Student: The target is a bacterial Hpt domain-containing protein: MPRVTIDPDLADLVPGYLGNRRADVDRIGAALAVSDFATVRRLGHSMKGTGGGYGFDEITRLGGGIEDAALVTDADTVRALNSELAHYLAVVEVDYGAASVFPDRPS

The starting nanobody, numbered sequentially along its chain, is: EVQLQASGGGLVQAGGSLRLSCAASRSLSSFNSFGWYRQAPGKQRELVASIFIGDYTDYPDSVKGRFAISRDNAENTVYLQMNSLKPEDTAVYYCNTEDFSDREFWGQGTQVTVSS

The two are predicted to dock like this:
Amino acid sequence: MPRVTIDPDLADLVPGYLGNRRADVDRIGAALAVSDFATVRRLGHSMKGTGGGYGFDEITRLGGGIEDAALVTDADTVRALNSELAHYLAVVEVDYGAASVFPDRPS
Amino acid sequence: EVQLQASGGGLVQAGGSLRLSCAASRSLSSFNSFGWYRQAPGKQRELVASIFIGDYTDYPDSVKGRFAISRDNAENTVYLQMNSLKPEDTAVYYCNTEDFSDREFWGQGTQVTVSS
């Protein structure tokens, strides 16, 4: 089971973030059905960047691959990566690390 | 409800530099990402820089090494530093943002004109 450690300062955002990525799996499928590679590219680009920002390295990799495949209209590669994304999102487990062991701010 | 104000455009000679600013009406920490796009007459709008939560940045090859996106959370402002400008960089530049619900908000454009 993939396990990711995420900055606890992001903990309130992570469930919504992952839910939005599950919705992206469906959006990518719908865009492929009508050969809308511009939408696929945009969703892949956003996923690549937000994956890096949150610390989901696998989402970063898959988003970048989807973006790259969309740039060359490679629907088969987009579909394969989108299936891999759906599987990852179904099985990923998230742990939260300590953002600071000795906080320097008053509570 | 979110307002973005882009500024800093102008006329500059080839090889010159400009810095664009995008002031946000809310804290920058309220968003997943900011982007700069440009659109030349008769062309499609294209992405030229992205900055994401956690300060991850990305650029297309056409501007990589010449453009740099950054942000100042205290000023609620995102910047695009453009160096080694070329006439093909002439365009209207737009900033945008995406919130945590993936909704997009766009600023008005600022004209950048690079003369030879």
């Amino acid at each position: 089971m993939p396990r990711v450690t995420i900055d606890p300062d992001l903990a309130d955002l992570v469930p919504g973030y992952l839910g939005n990525r599950r919705a992206d799996v469906d959006r990518i499928g719908a865009a492929l059905a009508v050969s809308d590679f511009a939408t696929v590219r945009r969703l892949g680009h956003s996923m690549k960047g937000t994956g890096g920002g949150y610390g989901f390295d696998e989402i970063t990799r898959l988003g970048g691959g989807i973006e790259d495949a969309a740039l060359v209209t490679d629907a088969d590669t987009v579909r394969a990566l989108n299936s891999e994304l759906a599987h990852y999102l179904a099985v990923v487990e998230v742990d939260y690390g300590a953002a600071s062991v000795f906080p320097d701010r008053p509570s | 409800e979110v307002q973005l104000q882009a500024s800093g455009g102008g006329l500059v000679q080839a090889g010159g530099s400009l810095r664009l600013s995008c002031a946000a009406s809310r804290s920058l920490s309220s968003f997943n990402s900011f982007g700069w796009y440009r659109q030349a007459p008769g062309k499609q709008r294209e992405l030229v820089a992205s900055i994401f939560i956690g300060d991850y940045t990305d650029y297309p090859d056409s501007v990589k090494g010449r453009f740099a996106i950054s942000r100042d959370n205290a000023e609620n402002t995102v910047y695009l530093q453009m160096n080694s400008l070329k006439p093909e960089d002439t365009a209207v530049y737009y900033c945008n943002t995406e919130d945590f619900s993936d909704r997009e908000f766009w600023g008005q454009g600022t004209q950048v004109t690079v003369s030879s």

Tutor: Every structure here, and every gain, loss or tie in binding, is a computational estimate rather than a measurement.

Student: What is the predicted consequence of F52H/I53Y/F100Q for target engagement?

Tutor: Probably much weaker engagement, with no reliable pose. In the parent sequence, CDR2's F52 lies against target S46, G49 and T50, and its neighbor I53 against target G53 and Y54. CDR3's F100 touches target L13. Glycines leave a helix surface exposed for hydrophobic side chains to cover, so more polar replacements may fit poorly, though no single mutation can be blamed.

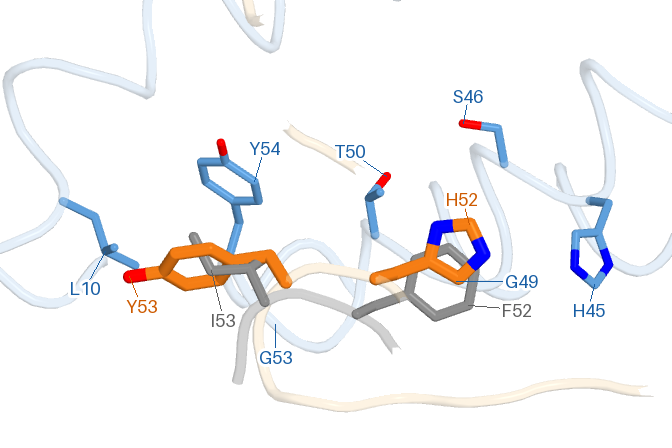
I53Y and F52H near target G49, T50 and Y54, with old side chains gray, new ones orange and target residues blue. The close-ups each come from a single predicted structure, whose polar contacts are dashed; the description keeps to bonds found in a majority of the models.

Student: Imagine a version differing from the parent sequence only by F31M/D102E. How would its affinity compare?

Tutor: Lower predicted affinity. Position 31 in CDR1 makes no lasting contact with either side chain. In CDR3, D102 forms salt bridges with target R21 and R27, while the longer E102 keeps only R21 and stays near the like-charged target D24. The binder's N32 also loses its hydrogen bond to target Y54. These polar losses may explain the drop.

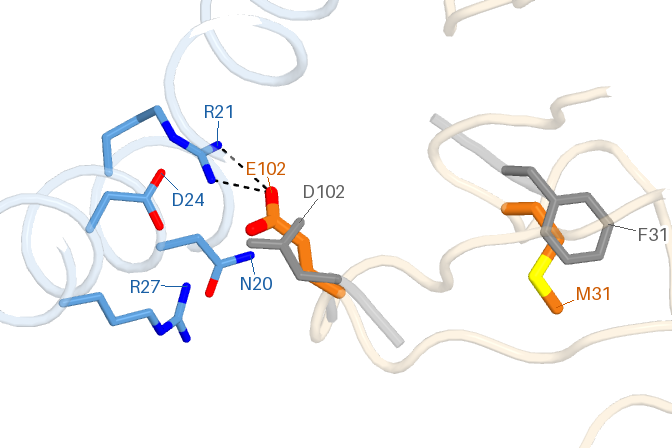
D102E and F31M, with target N20, R21, D24 and R27.

Student: Real talk, is F31M/F100H good or bad news for binding?

Tutor: Very good news: predicted binding rises sharply, and this becomes the parent sequence. Like the phenylalanine, H100 touches target L13 and hydrogen-bonds through its backbone to target N20. M31 makes no steady contact, and the binder's D102 even loses its bridge to target R27, so the contacts don't explain the gain.

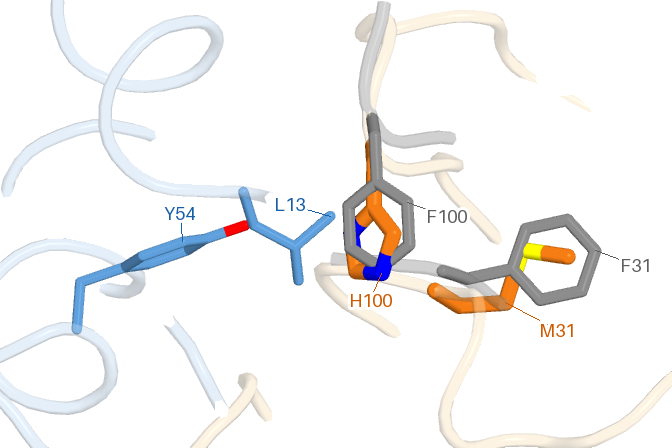
F100H and F31M, with target L13 and Y54.

Student: Is I53G/Y56L likely to help or hurt the interaction?

Tutor: It likely hurts a great deal, and the complex can't be modelled with confidence. In the parent, CDR2's I53 rests against target T50 and Y54, and Y56 against target G49. Glycine removes a hydrophobic side chain and loosens the loop, while leucine gives up a ring. Either could contribute.

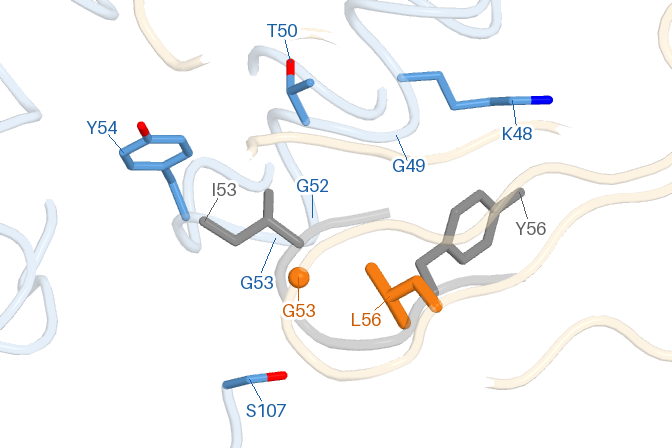
I53G and Y56L near target G49, T50 and Y54.

Student: Does G54K/Y56L/D58Y make the binder stickier?

Tutor: Yes, it is predicted to be stickier, and all three CDR2 mutations carry forward. The binder's G54 only grazed target G53, whereas K54 lies against it and forms a salt bridge with target D7, in a loop. L56 touches target G52 instead of G49. Y58 trades a salt bridge with target K48 for packing across target H45, K48 and G49, and the binder's I53 swaps target T50 for L10. Broader coverage and the new charge pair plausibly outweigh the lost bridge. Since leucine is tolerated here, I53G looks the likelier problem in the previous step.

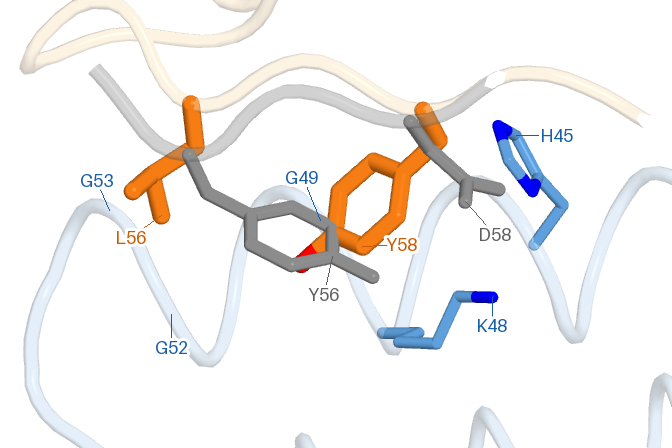
D58Y and Y56L, with target H45, K48, G49, G52 and G53.

Student: Rate L56F/H100F as a modification to binding.

Tutor: Very harmful, most likely. F56 spreads over target G49, G52 and G53, where leucine touched only G52, and F100 keeps the histidine's contacts. However, the binder's N32 loses target T50 and its hydrogen bond to Y54, and the binder's F52 loses target H45. The larger ring may shift the binder, or undoing H100 may be the cost. Touching more residues at one position doesn't guarantee a better interface.

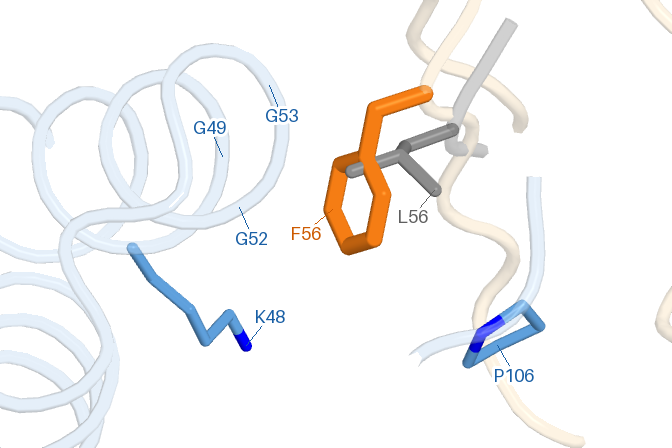
L56F near target G49, G52 and G53.

Student: What do you predict K54R/L56N/Y58E does to target engagement?

Tutor: Probably much weaker engagement. R54 stays positive and touches target G53 and F102, but misses the bridge to target D7. N56 replaces the contact with target G52 by a hydrogen bond to the backbone of target G49. E58 gains a bridge to target K48 but no longer covers G49, and the binder's F52 loses target H45 and S46. The new polar bonds apparently don't repay those losses.

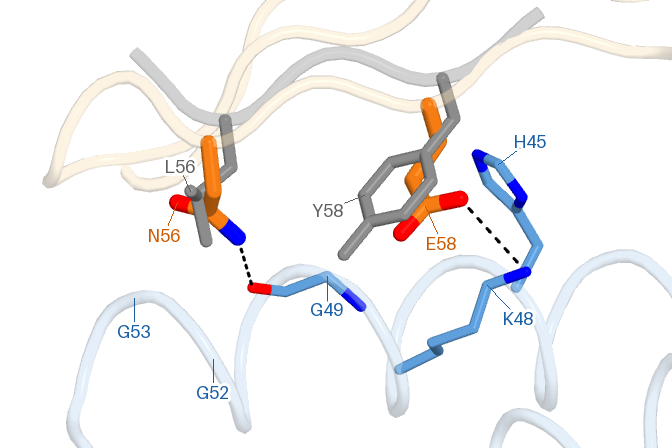
Y58E and L56N, with target H45, K48, G49 and G52.

Student: Picture the parent sequence with only K54G/Y58D/D102G changed. How would affinity compare?

Tutor: Far lower predicted affinity. The binder's G54 cannot reach target D7. D58 restores the bridge to target K48 but covers less of the helix and sits near the like-charged target E67. G102 loses the bridge to target R21 and only brushes N20. With charge pairs gone from both CDR2 and CDR3, and a ring removed, the damage may well be shared.

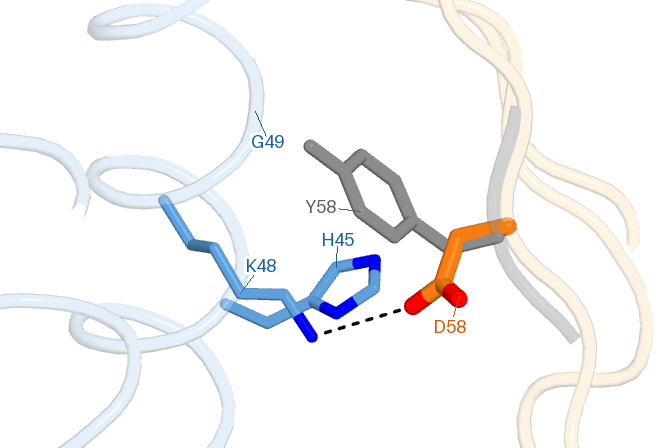
Y58D, with target H45, K48 and G49.

Student: Real talk, what kind of news is F52L/I53A/Y58F for binding?

Tutor: Very bad news: predicted binding suffers badly, and no trustworthy pose emerges. The parent's F52 spans target H45, S46, G49 and T50, and its I53 reaches target L10, G53 and Y54. Leucine and alanine are hydrophobic but smaller, which suggests that shape matters as well as greasiness. The hydroxyl lost from the binder's Y58 could also count.

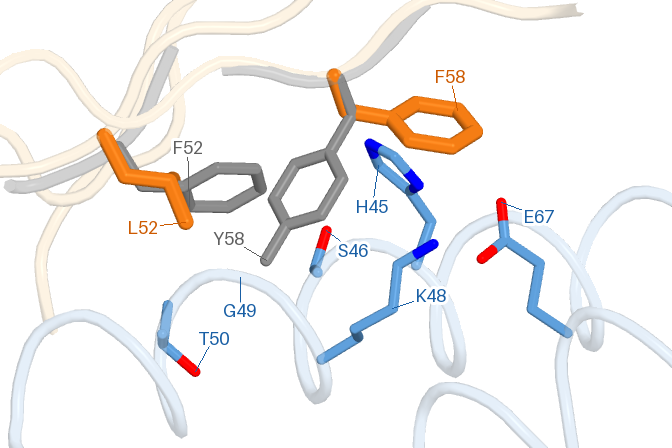
Y58F and F52L overlaid on the parent's pose, near target H45, K48, G49 and T50.

Student: Could you tell me whether Y58G/E104I is likely to help or hurt the interaction?

Tutor: It likely hurts it severely. Glycine gives up the binder's Y58 contacts with target H45, K48 and G49, and isoleucine ends the salt bridge between CDR3's E104 and target R42. Neither replacement finds a steady partner, and the binder's F52 also loses target H45, so nothing appears to compensate.

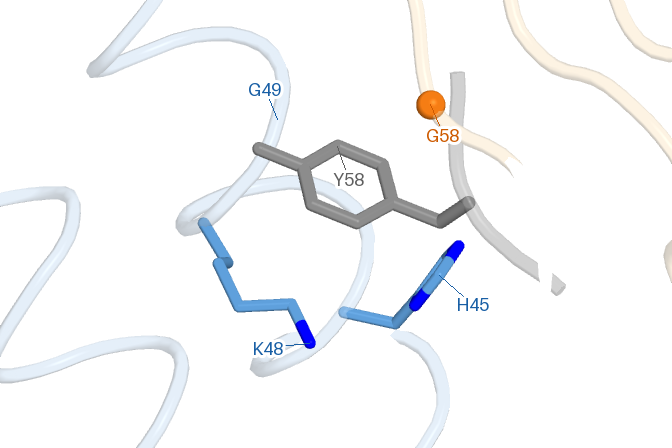
Y58G, with target H45, K48 and G49.

Student: Does S50D/D102E make the binder stickier?

Tutor: Yes, stickier in the prediction, and this is the new parent sequence. In CDR2, D50 keeps the serine's hydrogen bond to target H45 and also presses against that residue; a carboxylate is a good acceptor for a histidine. E102 retains target N20 and the R21 bridge, and is no longer close to target D24. Both changes could help, despite some packing lost by the binder's N32, F52 and I53. D102E was also in an earlier losing pair, so its effect may depend on context.

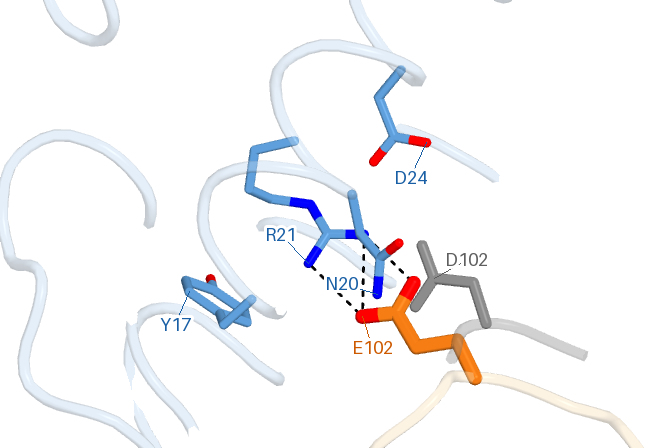
D102E, with target Y17, N20, R21 and D24.

Student: How do you rate D50S/F52S for binding?

Tutor: Very harmful, most likely, with the binder's placement left uncertain. Serine at binder position 50 supported a pose in earlier designs, so suspicion falls more on F52S. A small polar side chain can hardly replace a ring covering target G49 and T50.

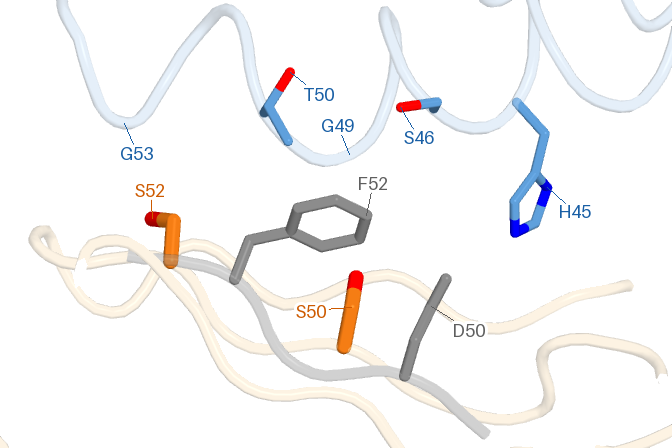
F52S and D50S near target H45, G49 and T50.

Student: Predict the consequence of N32L/I53G/K54T for target engagement.

Tutor: Probably far weaker engagement, with no dependable pose. Leucine cannot make the side-chain hydrogen bond that CDR1's N32 offers target Y54. Glycine removes the binder's I53 from target G53 and Y54, and threonine lacks the charge that pairs the binder's K54 with target D7. Their separate costs can't be told apart.

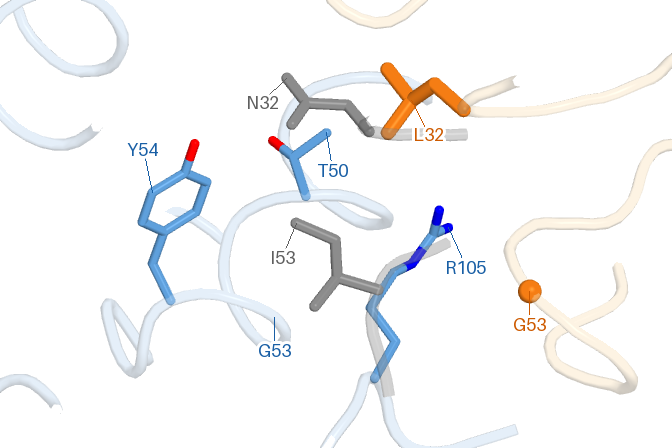
N32L and I53G near target T50, G53 and Y54.

Student: Suppose the only difference from the parent sequence is N32E/D50S. How would affinity compare?

Tutor: Lower predicted affinity. E32 keeps the hydrogen bond to target Y54 and adds contact with target T50. The binder's S50 still hydrogen-bonds to target H45 but loses the aspartate's packing. Other CDR2 residues gain contacts, so the explanation isn't obvious. Losing D50 may matter, as may the cost of partly burying a charge at binder position 32.

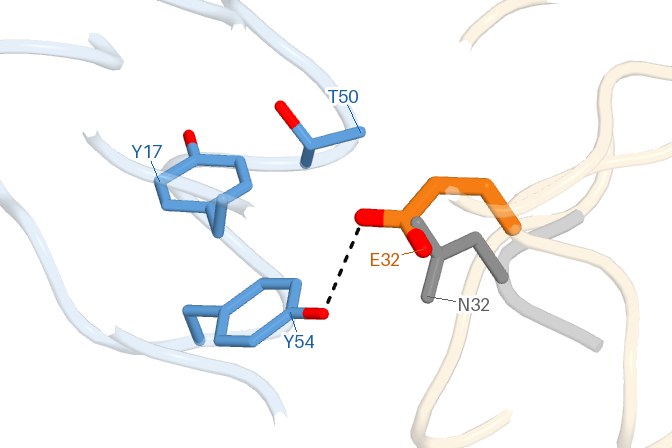
N32E, with target Y17, T50 and Y54.

Student: Real talk, is F52H/Y58F good or bad news for binding?

Tutor: Very bad news: predicted binding falls steeply. The binder's H52 keeps target G49 but loses T50. F58 keeps target H45 and K48 and adds G49. The smaller, more polar ring at binder position 52 is the likelier cause, in line with the earlier replacements there, but the tyrosine's hydroxyl isn't tested alone.

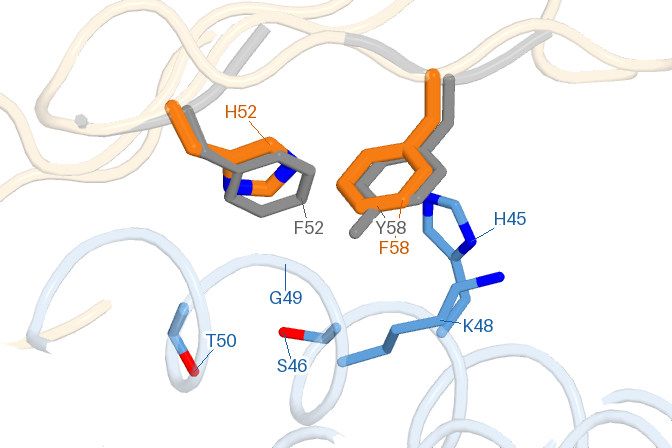
Y58F and F52H, with target H45, K48, G49 and T50.

Student: Would Y58W/H100M be likely to help or hurt the interaction?

Tutor: It likely hurts it badly. The bulkier W58 keeps target H45 but loses K48, and flexible M100 only skims target L13, which histidine sat against. The binder's N32 also lets go of target Y54, and its E102 comes close to target D24. Poorer fit at either mutated position could be shifting the whole interface.

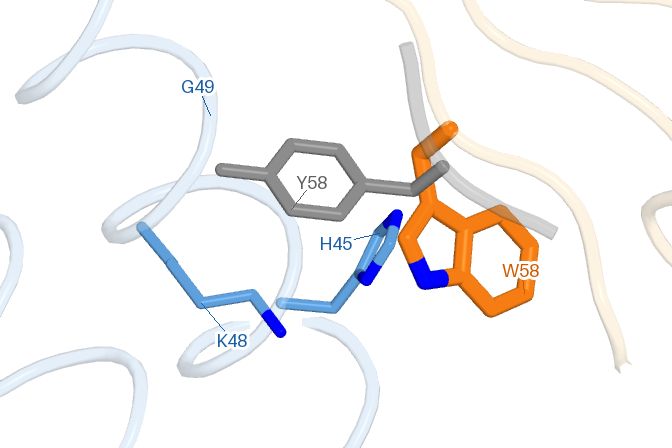
Y58W, with target H45, K48 and G49.

Student: Does F52S/L56F make the binder stickier?

Tutor: No, it is predicted to be far less sticky, and no convincing pose is found. Serine removes the ring over target G49 and T50, while phenylalanine adds bulk where the binder's L56 meets target G52. A ring nearby evidently doesn't stand in for the binder's F52.

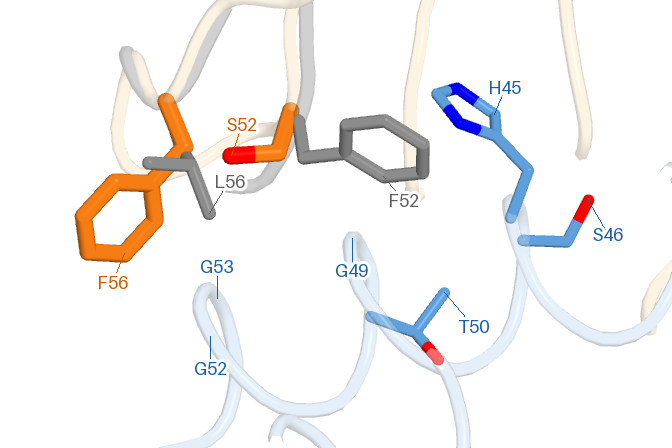
L56F and F52S overlaid on the parent's pose, near target G49, T50 and G52.

Student: Which design comes out best, and what does this target want?

Tutor: The best carries F31M/S50D/G54K/Y56L/D58Y/F100H/D102E. It has a confidently modelled interface and is predicted to bind far better than the start.

Its sequence is: EVQLQASGGGLVQAGGSLRLSCAASRSLSSMNSFGWYRQAPGKQRELVADIFIKDLTYYPDSVKGRFAISRDNAENTVYLQMNSLKPEDTAVYYCNTEDHSEREFWGQGTQVTVSS

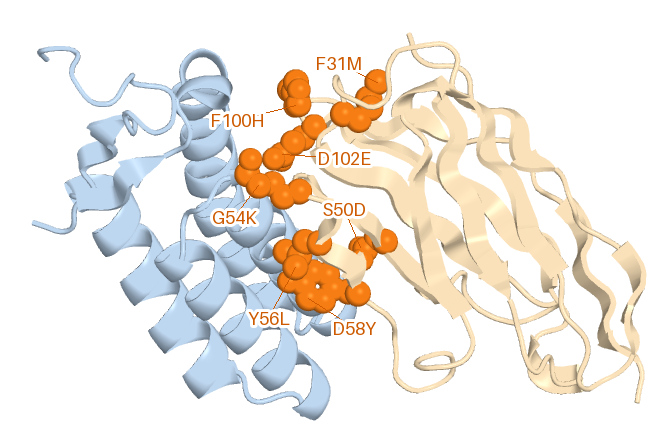
The final complex, with the target pale blue, the binder pale orange and side chains that differ from the start as orange spheres.

Tutor: The predictions favor a close-fitting, largely hydrophobic CDR2 over the target's glycine-rich helical surface. That means binder F52 on target G49 and T50, binder I53 on target G53 and Y54, binder L56 on target G52, and binder Y58 on target H45 and K48, with framework L47 also touching H45.

Around that core they favor well-placed polar groups: the binder's neutral N32 bonding to target Y54, its acidic D50 to target H45, its basic K54 to target D7, and its acidic E102 to target R21. The binder's H100 supplies a compact ring against target L13, while M31 has no clear interface role.

They disfavor replacing the binder's F52 or I53, enlarging L56, exchanging Y58, and removing the surrounding charge pairs. Because the mutations always come in groups, each single-position preference remains an inference.